Engineer: The target is a NUDIX hydrolase from Gammaproteobacteria: MDDAAIPERDNDTAWRSRLRRALEGAPPAAVGGDHPGLTGERSAAHAAAVLIPVVAAPEPFIWFTQRSAALRHHPGQISFPGGRVEAFDADARAAALREAQEEIGLAPHHVEILGELPEYRTVTSFAIRPYVGWVDPLAAAEVAPDEMEVARLFGVPLEYALDHRHFRREPIERGGRRYRVYSIDYADNHIWGATAGMLYGLLDRLATLEAGDDGRCAGG

The starting binder is a nanobody, numbered sequentially along its chain: QVQLQESGGGLVQAGGSLRLSCAASGRLSRSYAMGWYRQAPGKERELVATINYWGFAAYADSVRGRFTIARDNAKNTVYLQMNSLNPEDTAVYYCNARNPRRRDDPEYNYWGQGTQVTVSS

Structure prediction before any mutation:
């Protein structure tokens, strides 16, 4: 009878509820991206999916991977677990879970998908579908990153990551075009580009939820 | 071949603290989680806390907030700081090292001999 109650001692339970509410329903039609001109663009794009894995804990945190410096593509890049959507994947959600299992050993049964964020388009022609997952706290020690592909697995406290004061917005120039790029630093980790952009998109969804909660008293 | 050696057990009054250590001899890859299980008389062995190479820990609900696990990768050693102990924490505590990608394979799952923790009222 009390399964809807959120104990005040369990901060992660409150966060799970907030995230679920922020992600209810279909994502907005607007497409996020590296550049405003990419939104609504119908050019060919490579389908990709990522998992934004929020790990349950008294202080919940988000896992990030850093690619091995020895890899041919994007060496040392910090990102969410994820990759291309393959023809054998049932959908992008399945691809995100498959990639997380392959990259960090996170079994899908430990992950509850809370919802998805708007598609994010990159200047490198990827269309990324981000899924926010709530990860069972017992999984935290059961992950085993693929040593060939992943140099590091690290966490950023959710409360830190979801605070606009920690983000910077910087213009960059590539191929004669100017782009705006979010970044966020945590300890010695510089998180930027699509990864920071998707994270900021989650922050924006929560801000919208909280604005809608002002004076909310009746069901609805 | 990996061998696990526990230390730090003993008798303590309720409300007290103990610190367990477990050193691994031999080679452990980064894929191994290390941690502690416990078994009280007549009960099943249960997880207490476990931590992977990258410092991510999991705790049983019954010890969350009171116990802290830490790992020194350079020494292949895991520590369990146990605070606010109560008589229900009385058990034999076993060190474990396990490769989660190979959890059904006994060759990738090592146990220590155990150390007794007794909490008197």
């Amino acid at each position: 009878m009390d399964d809807a109650a959120i104990p005040e001692r369990d901060n992660d339970t409150a966060w799970r509820s907030r995230l679920r509410r922020a992600l209810e329903g279909a994502p907005p039609a607007a497409v996020g991206g590296d550049h405003p001109g990419l939104t609504g663009e119908r050019s060919a794009a490579h389908a990709a999916a990522v998992l934004i894995p929020v790990v349950a804990a008294p202080e919940p945190f988000i896992w990030f991977t850093q690619r091995s410096a020895a890899l041919r593509h994007h060496p040392g890049q910090i990102s969410f677990p994820g990759g291309r959507v393959e023809a054998f994947d049932a959908d992008a959600r399945a691809a995100a879970l498959r990639e997380a299992q392959e990259e960090i050993g996170l079994a899908p049964h430990h992950v509850e998908i809370l919802g998805e964020l708007p598609e994010y388009r990159t200047v490198t022609s990827f269309a990324i579908r981000p899924y926010v997952g709530w990860v069972d706290p017992l999984a935290a020690a059961e992950v085993a990153p693929d040593e060939m592909e992943v140099a590091r697995l690290f966490g950023v406290p959710l409360e830190y990551a979801l605070d606009h004061r920690h983000f910077r917005r910087e213009p960059i120039e590539r191929g004669g075009r100017r782009y705006r790029v979010y970044s966020i630093d945590y300890a010695d980790n510089h998180i930027w580009g699509a990864t920071a952009g998707m994270l900021y998109g989650l922050l924006d969804r929560l801000a919208t939820l909280e604005a809608g909660d002002d004076g909310r008293c009746a069901g609805g | 071949q990996v061998q696990l050696q526990e230390s730090g057990g003993g008798l303590v009054q309720a409300g007290g603290s103990l610190r367990l250590s477990c050193a691994a001899s031999g080679r452990l890859s980064r894929s191994y989680a290390m941690g502690w299980y416990r078994q009280a008389p007549g009960k099943e062995r249960e997880l207490v806390a476990t931590i992977n190479y990258w410092g991510f820990a999991a705790y049983a609900d019954s010890v969350r907030g009171r116990f802290t696990i830490a790992r020194d990768n350079a020494k292949n050693t895991v520590y369990l700081q146990m605070n606010s102990l109560n008589p229900e924490d009385t058990a034999v505590y076993y060190c474990n090292a396990r490769n989660p990608r190979r959890r059904d394979d006994p060759e990738y799952n090592y146990w220590g001999q155990g150390t007794q923790v007794t909490v008197s009222s």

Analyst: Every structure and effect here is predicted, and none comes from measurement.

Engineer: Does I51R+P100L reduce the binder's affinity for the target?

Analyst: No, it greatly raises the predicted affinity, and this mutant becomes the current lead. In CDR3, P100 rests against the target's E142, while leucine also reaches A144. In CDR2, I51 grazes the target's A141 and arginine finds no lasting partner. The binder's N52 and R103 gain hydrogen bonds to the target backbone at V143 and E142, respectively. The two mutations arrive together, so neither can take the credit alone.

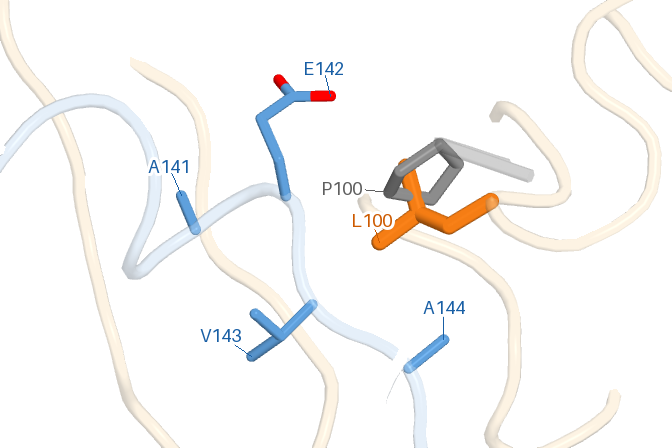
P100L beside target residues E142 and A144, with the old side chain gray, the new one orange and the target's residues blue. The close-ups each come from a single predicted structure, whose polar contacts are dashed; the text follows the consensus of the predictions, so the two can differ.

Engineer: How does A58R alter the interaction?

Analyst: The modelled interaction is about as strong, so A58 stays. Arginine keeps this CDR2 position's contact with the target's L138 and adds a salt bridge to E142. The cost of taking both charges out of water may cancel the gain.

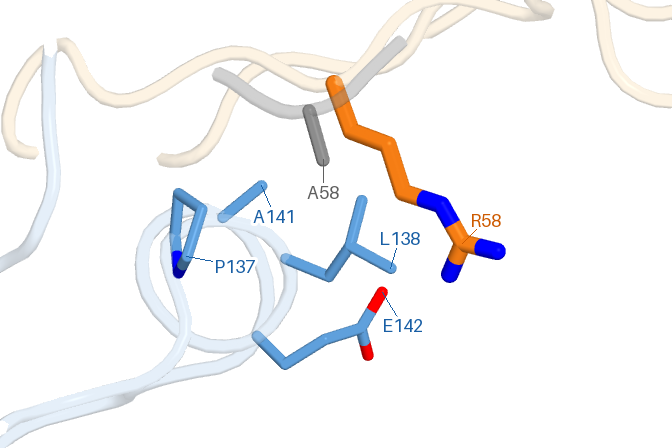
A58R with target residues L138, A141 and E142.

Engineer: With R101F, does the binder become less sticky?

Analyst: Yes, it is predicted to be far less sticky, and R101 stays. This CDR3 arginine hydrogen-bonds to the target backbone at E102 and A144 and lies against A144 and D146. A phenyl ring cannot donate hydrogen bonds, which may explain the loss, but the mutant cannot be placed reliably on the target.

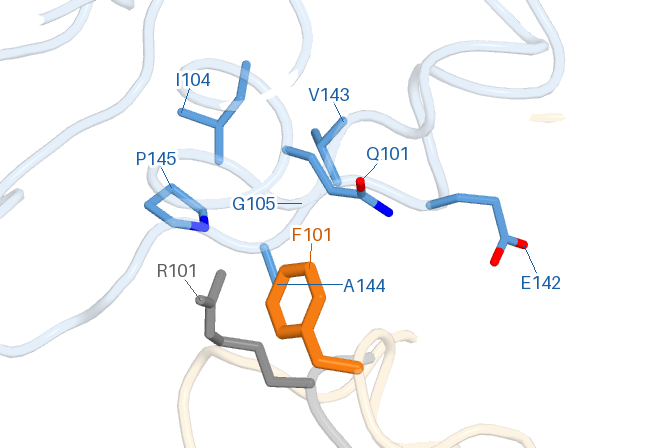
R101F laid onto the earlier design's pose, near target residues Q101, A144 and P145.

Engineer: Does S31V+A57G lower the affinity?

Analyst: Yes, the computed affinity falls sharply, and neither mutation is kept. S31 in CDR1 bonds through its backbone to the target's E147, while A57 in CDR2 only brushes the target's P137 and A141. No dependable binding arrangement emerges for the mutant. Branched valine could crowd CDR1, or flexible glycine could loosen CDR2, but their effects cannot be separated.

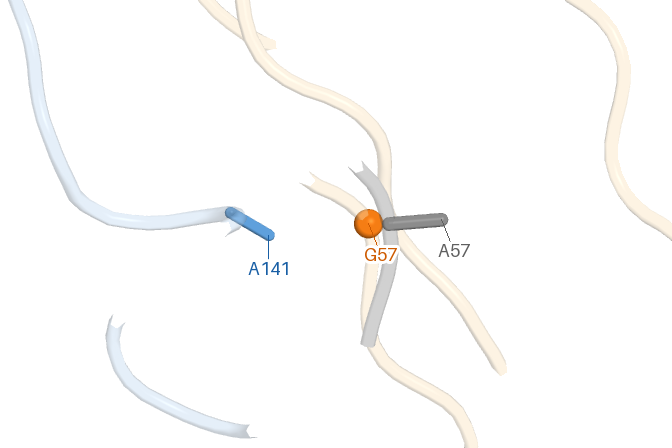
A57G laid onto the earlier design's pose, with target residue A141.

Engineer: What does Y59I do to the interaction?

Analyst: It leaves the predicted strength about the same, so Y59 remains. This CDR2 tyrosine only skims the target's L138, and isoleucine makes no persistent contact, so there seems to be little to lose.

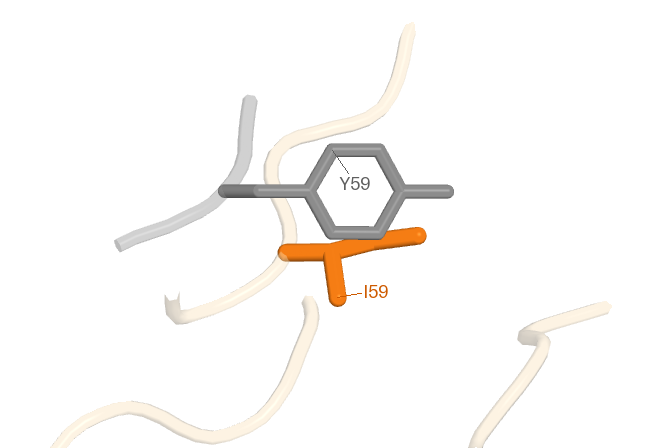
Y59I, with no target residue close enough to draw.

Engineer: Is the binder less sticky with T50R?

Analyst: No, it is expected to be about equally sticky, and the current lead stands. T50 in CDR2 hardly reaches the target's A141. Arginine lies against that residue and forms a salt bridge with neighbouring E142, but the binder's R30 loses its hydrogen bond to the target's A151 backbone. Gain and loss may offset each other.

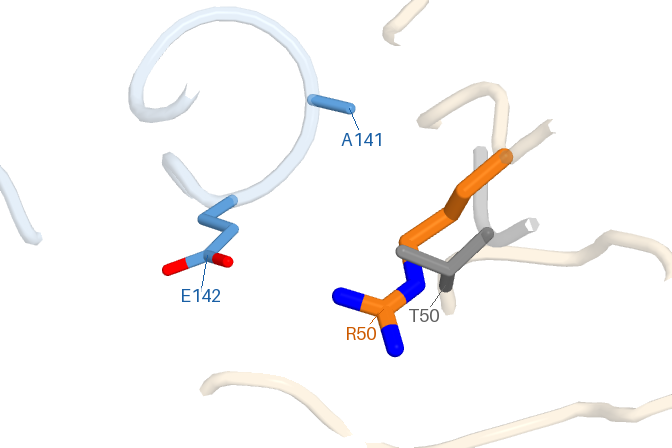
T50R with target residues A141 and E142.

Engineer: Does F56Y reduce the affinity?

Analyst: No, it raises the predicted affinity and joins the current lead. F56 in CDR2 sits in a hydrophobic patch formed by the target's F61, W63, A140, L153 and F154. Tyrosine keeps the first three contacts and adds a hydrogen bond to W63, on a target strand. An aromatic ring with a polar tip appears to suit this spot, even though it touches fewer residues.

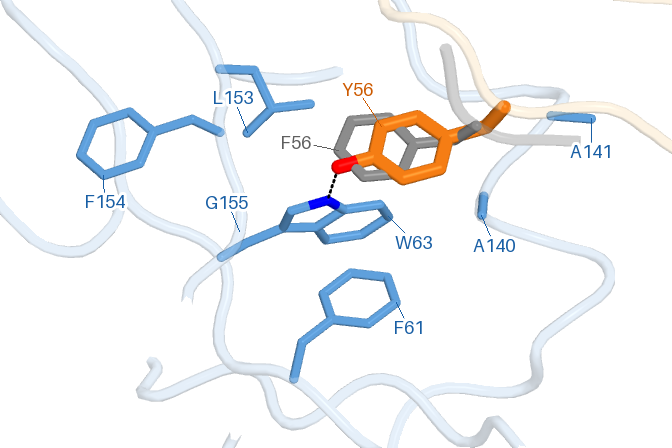
F56Y among target residues F61, W63, A140, L153 and F154.

Engineer: State how W54L alters the interaction.

Analyst: The modelled interaction is enhanced, and L54 is carried forward. This CDR2 tryptophan lies against the target's P145, R152 and L153, and leucine keeps the nonpolar pair, P145 and L153. The binder's R101 gains contact with the target's P145 and a salt bridge to D146. The binder's S31 adds a hydrogen bond to the target's E147, while its neighbour R30 loses a backbone bond there. The smaller side chain may let the binder settle better against this target loop.

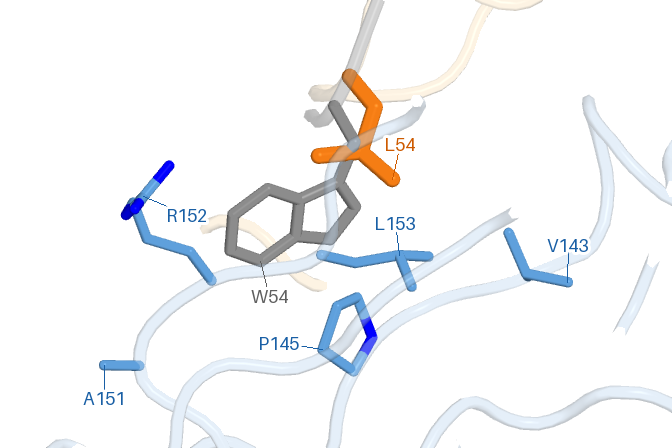
W54L with target residues P145, R152 and L153.

Engineer: Does R101S make the binder less sticky?

Analyst: Yes, it is predicted to be less sticky, so arginine stays. Serine just grazes the target's A144, giving up the backbone hydrogen bonds to E102 and A144, the packing along A144 to D146, and the D146 salt bridge. It is probably too short to reach these partners, and it has no charge.

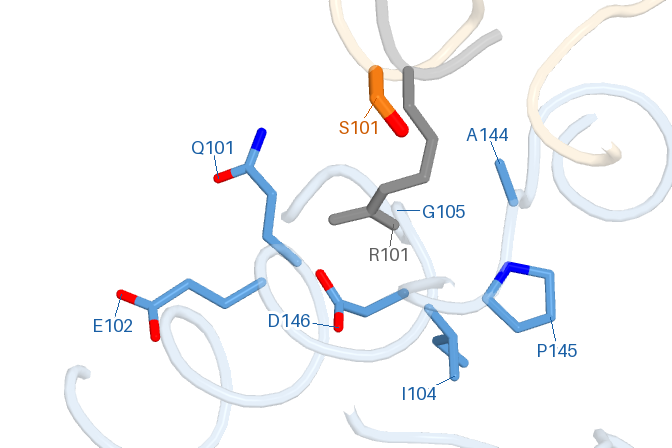
R101S with target residues E102, A144, P145 and D146.

Engineer: Does A58R reduce affinity now that the current lead carries L54 and Y56?

Analyst: No, the computed affinity stays roughly as it is, and A58 is retained. Alanine here only brushes the target's A141, while arginine again meets L138 and pairs with E142. As with T50R, another salt bridge to that glutamate brings no clear benefit, perhaps because the binder's R103 already pairs with it.

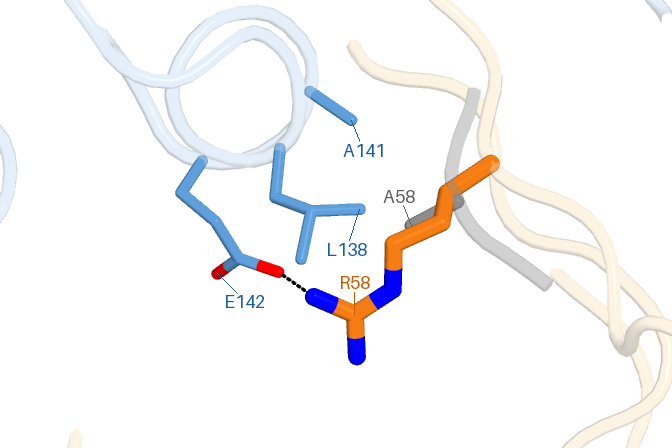
A58R beside target residues L138, A141 and E142.

Engineer: How does P106A change the interaction?

Analyst: The predicted interaction is essentially unaltered, and P106 stays. Neither proline nor alanine holds a contact with the target from this CDR3 position, and the loop does not appear to depend on proline's rigidity.

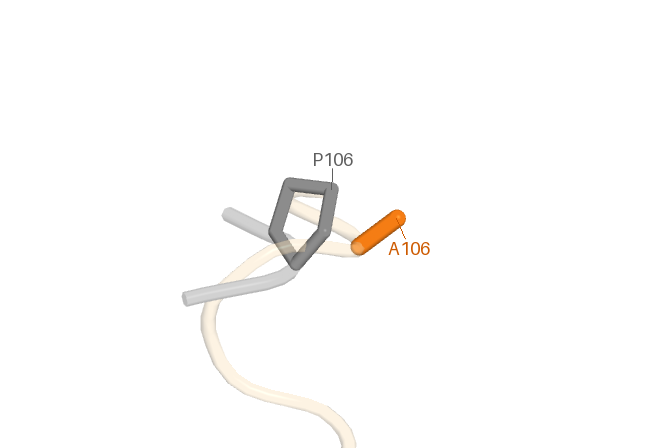
P106A, with no target residue near enough to show.

Engineer: With N52Y, does the binder lose stickiness?

Analyst: Yes, it is expected to lose a great deal, so N52 is kept. This CDR2 asparagine rests on the target's A141 and hydrogen-bonds to the backbone of A140 and V143, where a helix gives way to a loop. Tyrosine is probably too bulky to replace that compact amide, although the mutant's placement is too uncertain to show its contacts.

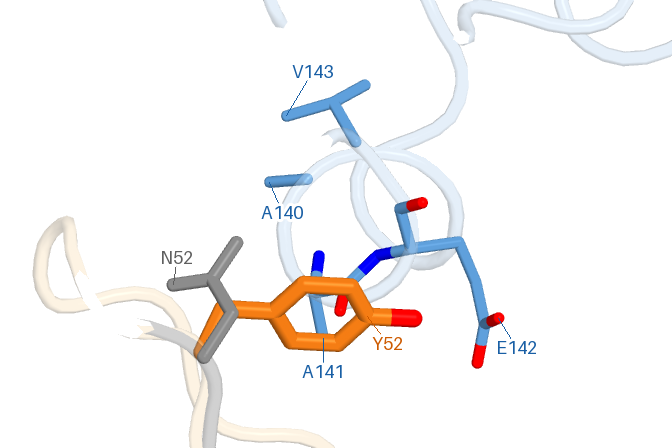
N52Y laid onto the earlier design's pose, with target residues A140 to V143.

Engineer: Does S31T+Y56Q reduce the affinity?

Analyst: Yes, the predicted affinity drops steeply, and both are left behind. The binder's T31 touches the target's A144 and E147 but lacks serine's hydrogen bonds to E147. The binder's Q56 still meets the target's W63 and A140 but loses the F61 contact and the bond to W63. Elsewhere, binder A58 gains contact with target L138, and binder R101 loses contact with target P145. Either mutation, or both, could be responsible.

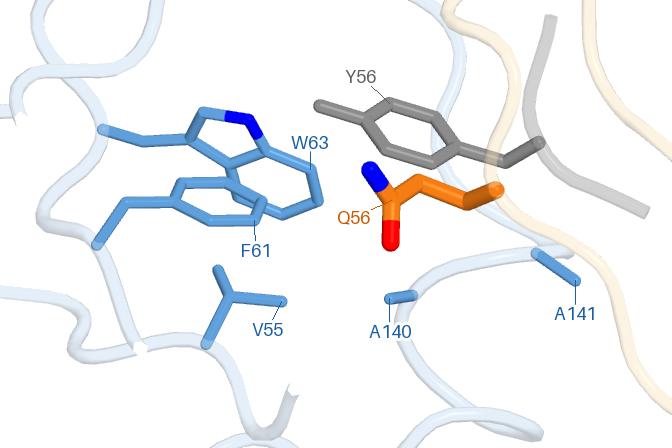
Y56Q with target residues F61, W63 and A140.

Engineer: What effect does L100F have on the interaction?

Analyst: The modelled interaction is greatly diminished, so L100 remains. Leucine contacts the target's E142 and A144, whereas phenylalanine keeps only E142, and the binder shifts on the target. In CDR1, S29 and S31 lose hydrogen bonds to the target's E147, and R30 loses its bond to the target's A151 backbone. The rigid ring may fit poorly enough to pull another loop out of place.

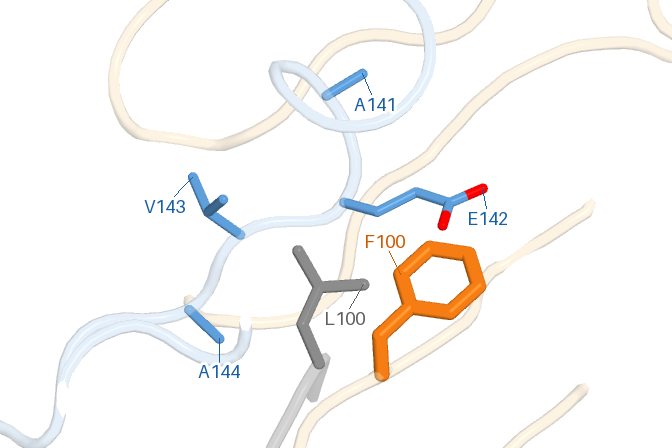
L100F beside target residues A141 to A144.

Engineer: Is the Y56E mutant less sticky?

Analyst: Yes, far less sticky by prediction, and Y56 stays. Tyrosine lies against the target's F61, W63 and A140 and hydrogen-bonds to W63, while the glutamate mutant has no trustworthy bound position. A likely reason is that it removes the ring and brings a negative charge to a largely hydrophobic patch.

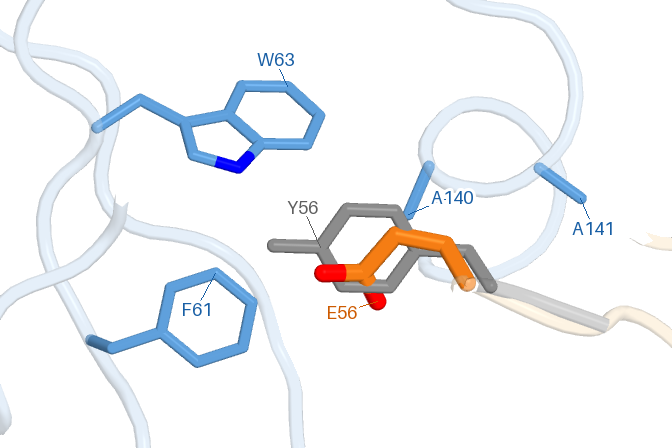
Y56E laid onto the earlier design's pose, with target residues F61, W63 and A140.

Engineer: Does R101K lower the affinity?

Analyst: Yes, it lowers the computed affinity greatly, and the current lead is unchanged. Lysine touches the target's A144 and bonds to the P145 backbone, but loses the D146 salt bridge and the backbone bonds to E102 and A144. The binder's S29 and S31 also lose bonds to the target's E147, while binder A58 gains contact with target L138. Taken with serine and phenylalanine, this suggests that the site needs arginine's flat guanidinium group, which donates hydrogen bonds in several directions. The contacts do not fully explain why lysine costs more than serine.

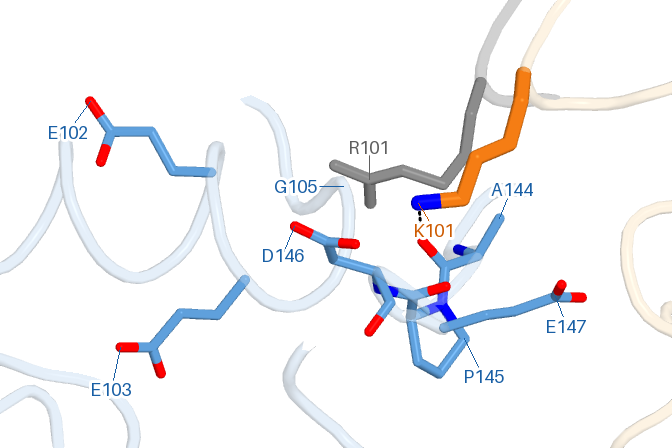
R101K with target residues E102, A144, P145 and D146.

Engineer: Which design comes out best overall?

Analyst: The one carrying I51R+W54L+F56Y+P100L, which is predicted to bind far better than the starting nanobody and has a confidently modelled interface: QVQLQESGGGLVQAGGSLRLSCAASGRLSRSYAMGWYRQAPGKERELVATRNYLGYAAYADSVRGRFTIARDNAKNTVYLQMNSLNPEDTAVYYCNARNLRRRDDPEYNYWGQGTQVTVSS

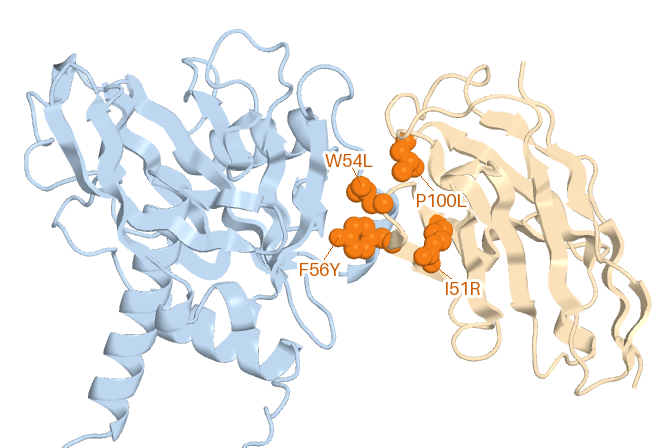
The whole final complex, with the target pale blue, the binder pale orange and the side chains that differ from the start as orange spheres.

Engineer: What does this target want from a binder?

Analyst: The predictions favor hydrogen bonds along the target's A140 to E147, many of them to backbone, with well-fitted hydrophobic side chains alongside. In CDR3, that means arginine at 101 for the target's E102, A144 and D146, leucine at 100 against its E142 and A144, and R103 paired with its E142. In CDR2, they favor compact asparagine at 52, leucine over tryptophan at 54, and an aromatic ring at 56, preferably tyrosine, against the target's F61 and W63. In CDR1, S29 and S31 bond to the target's E147, and R30 to the target backbone at D146, V150 and A151, though no mutant isolates their contributions or that of R103.

The predictions argue against aromatic bulk at binder positions 52 and 100, a negative charge at 56, and replacing R101, even with lysine. Extra arginines at 50 or 58 form salt bridges but bring no clear gain in predicted binding.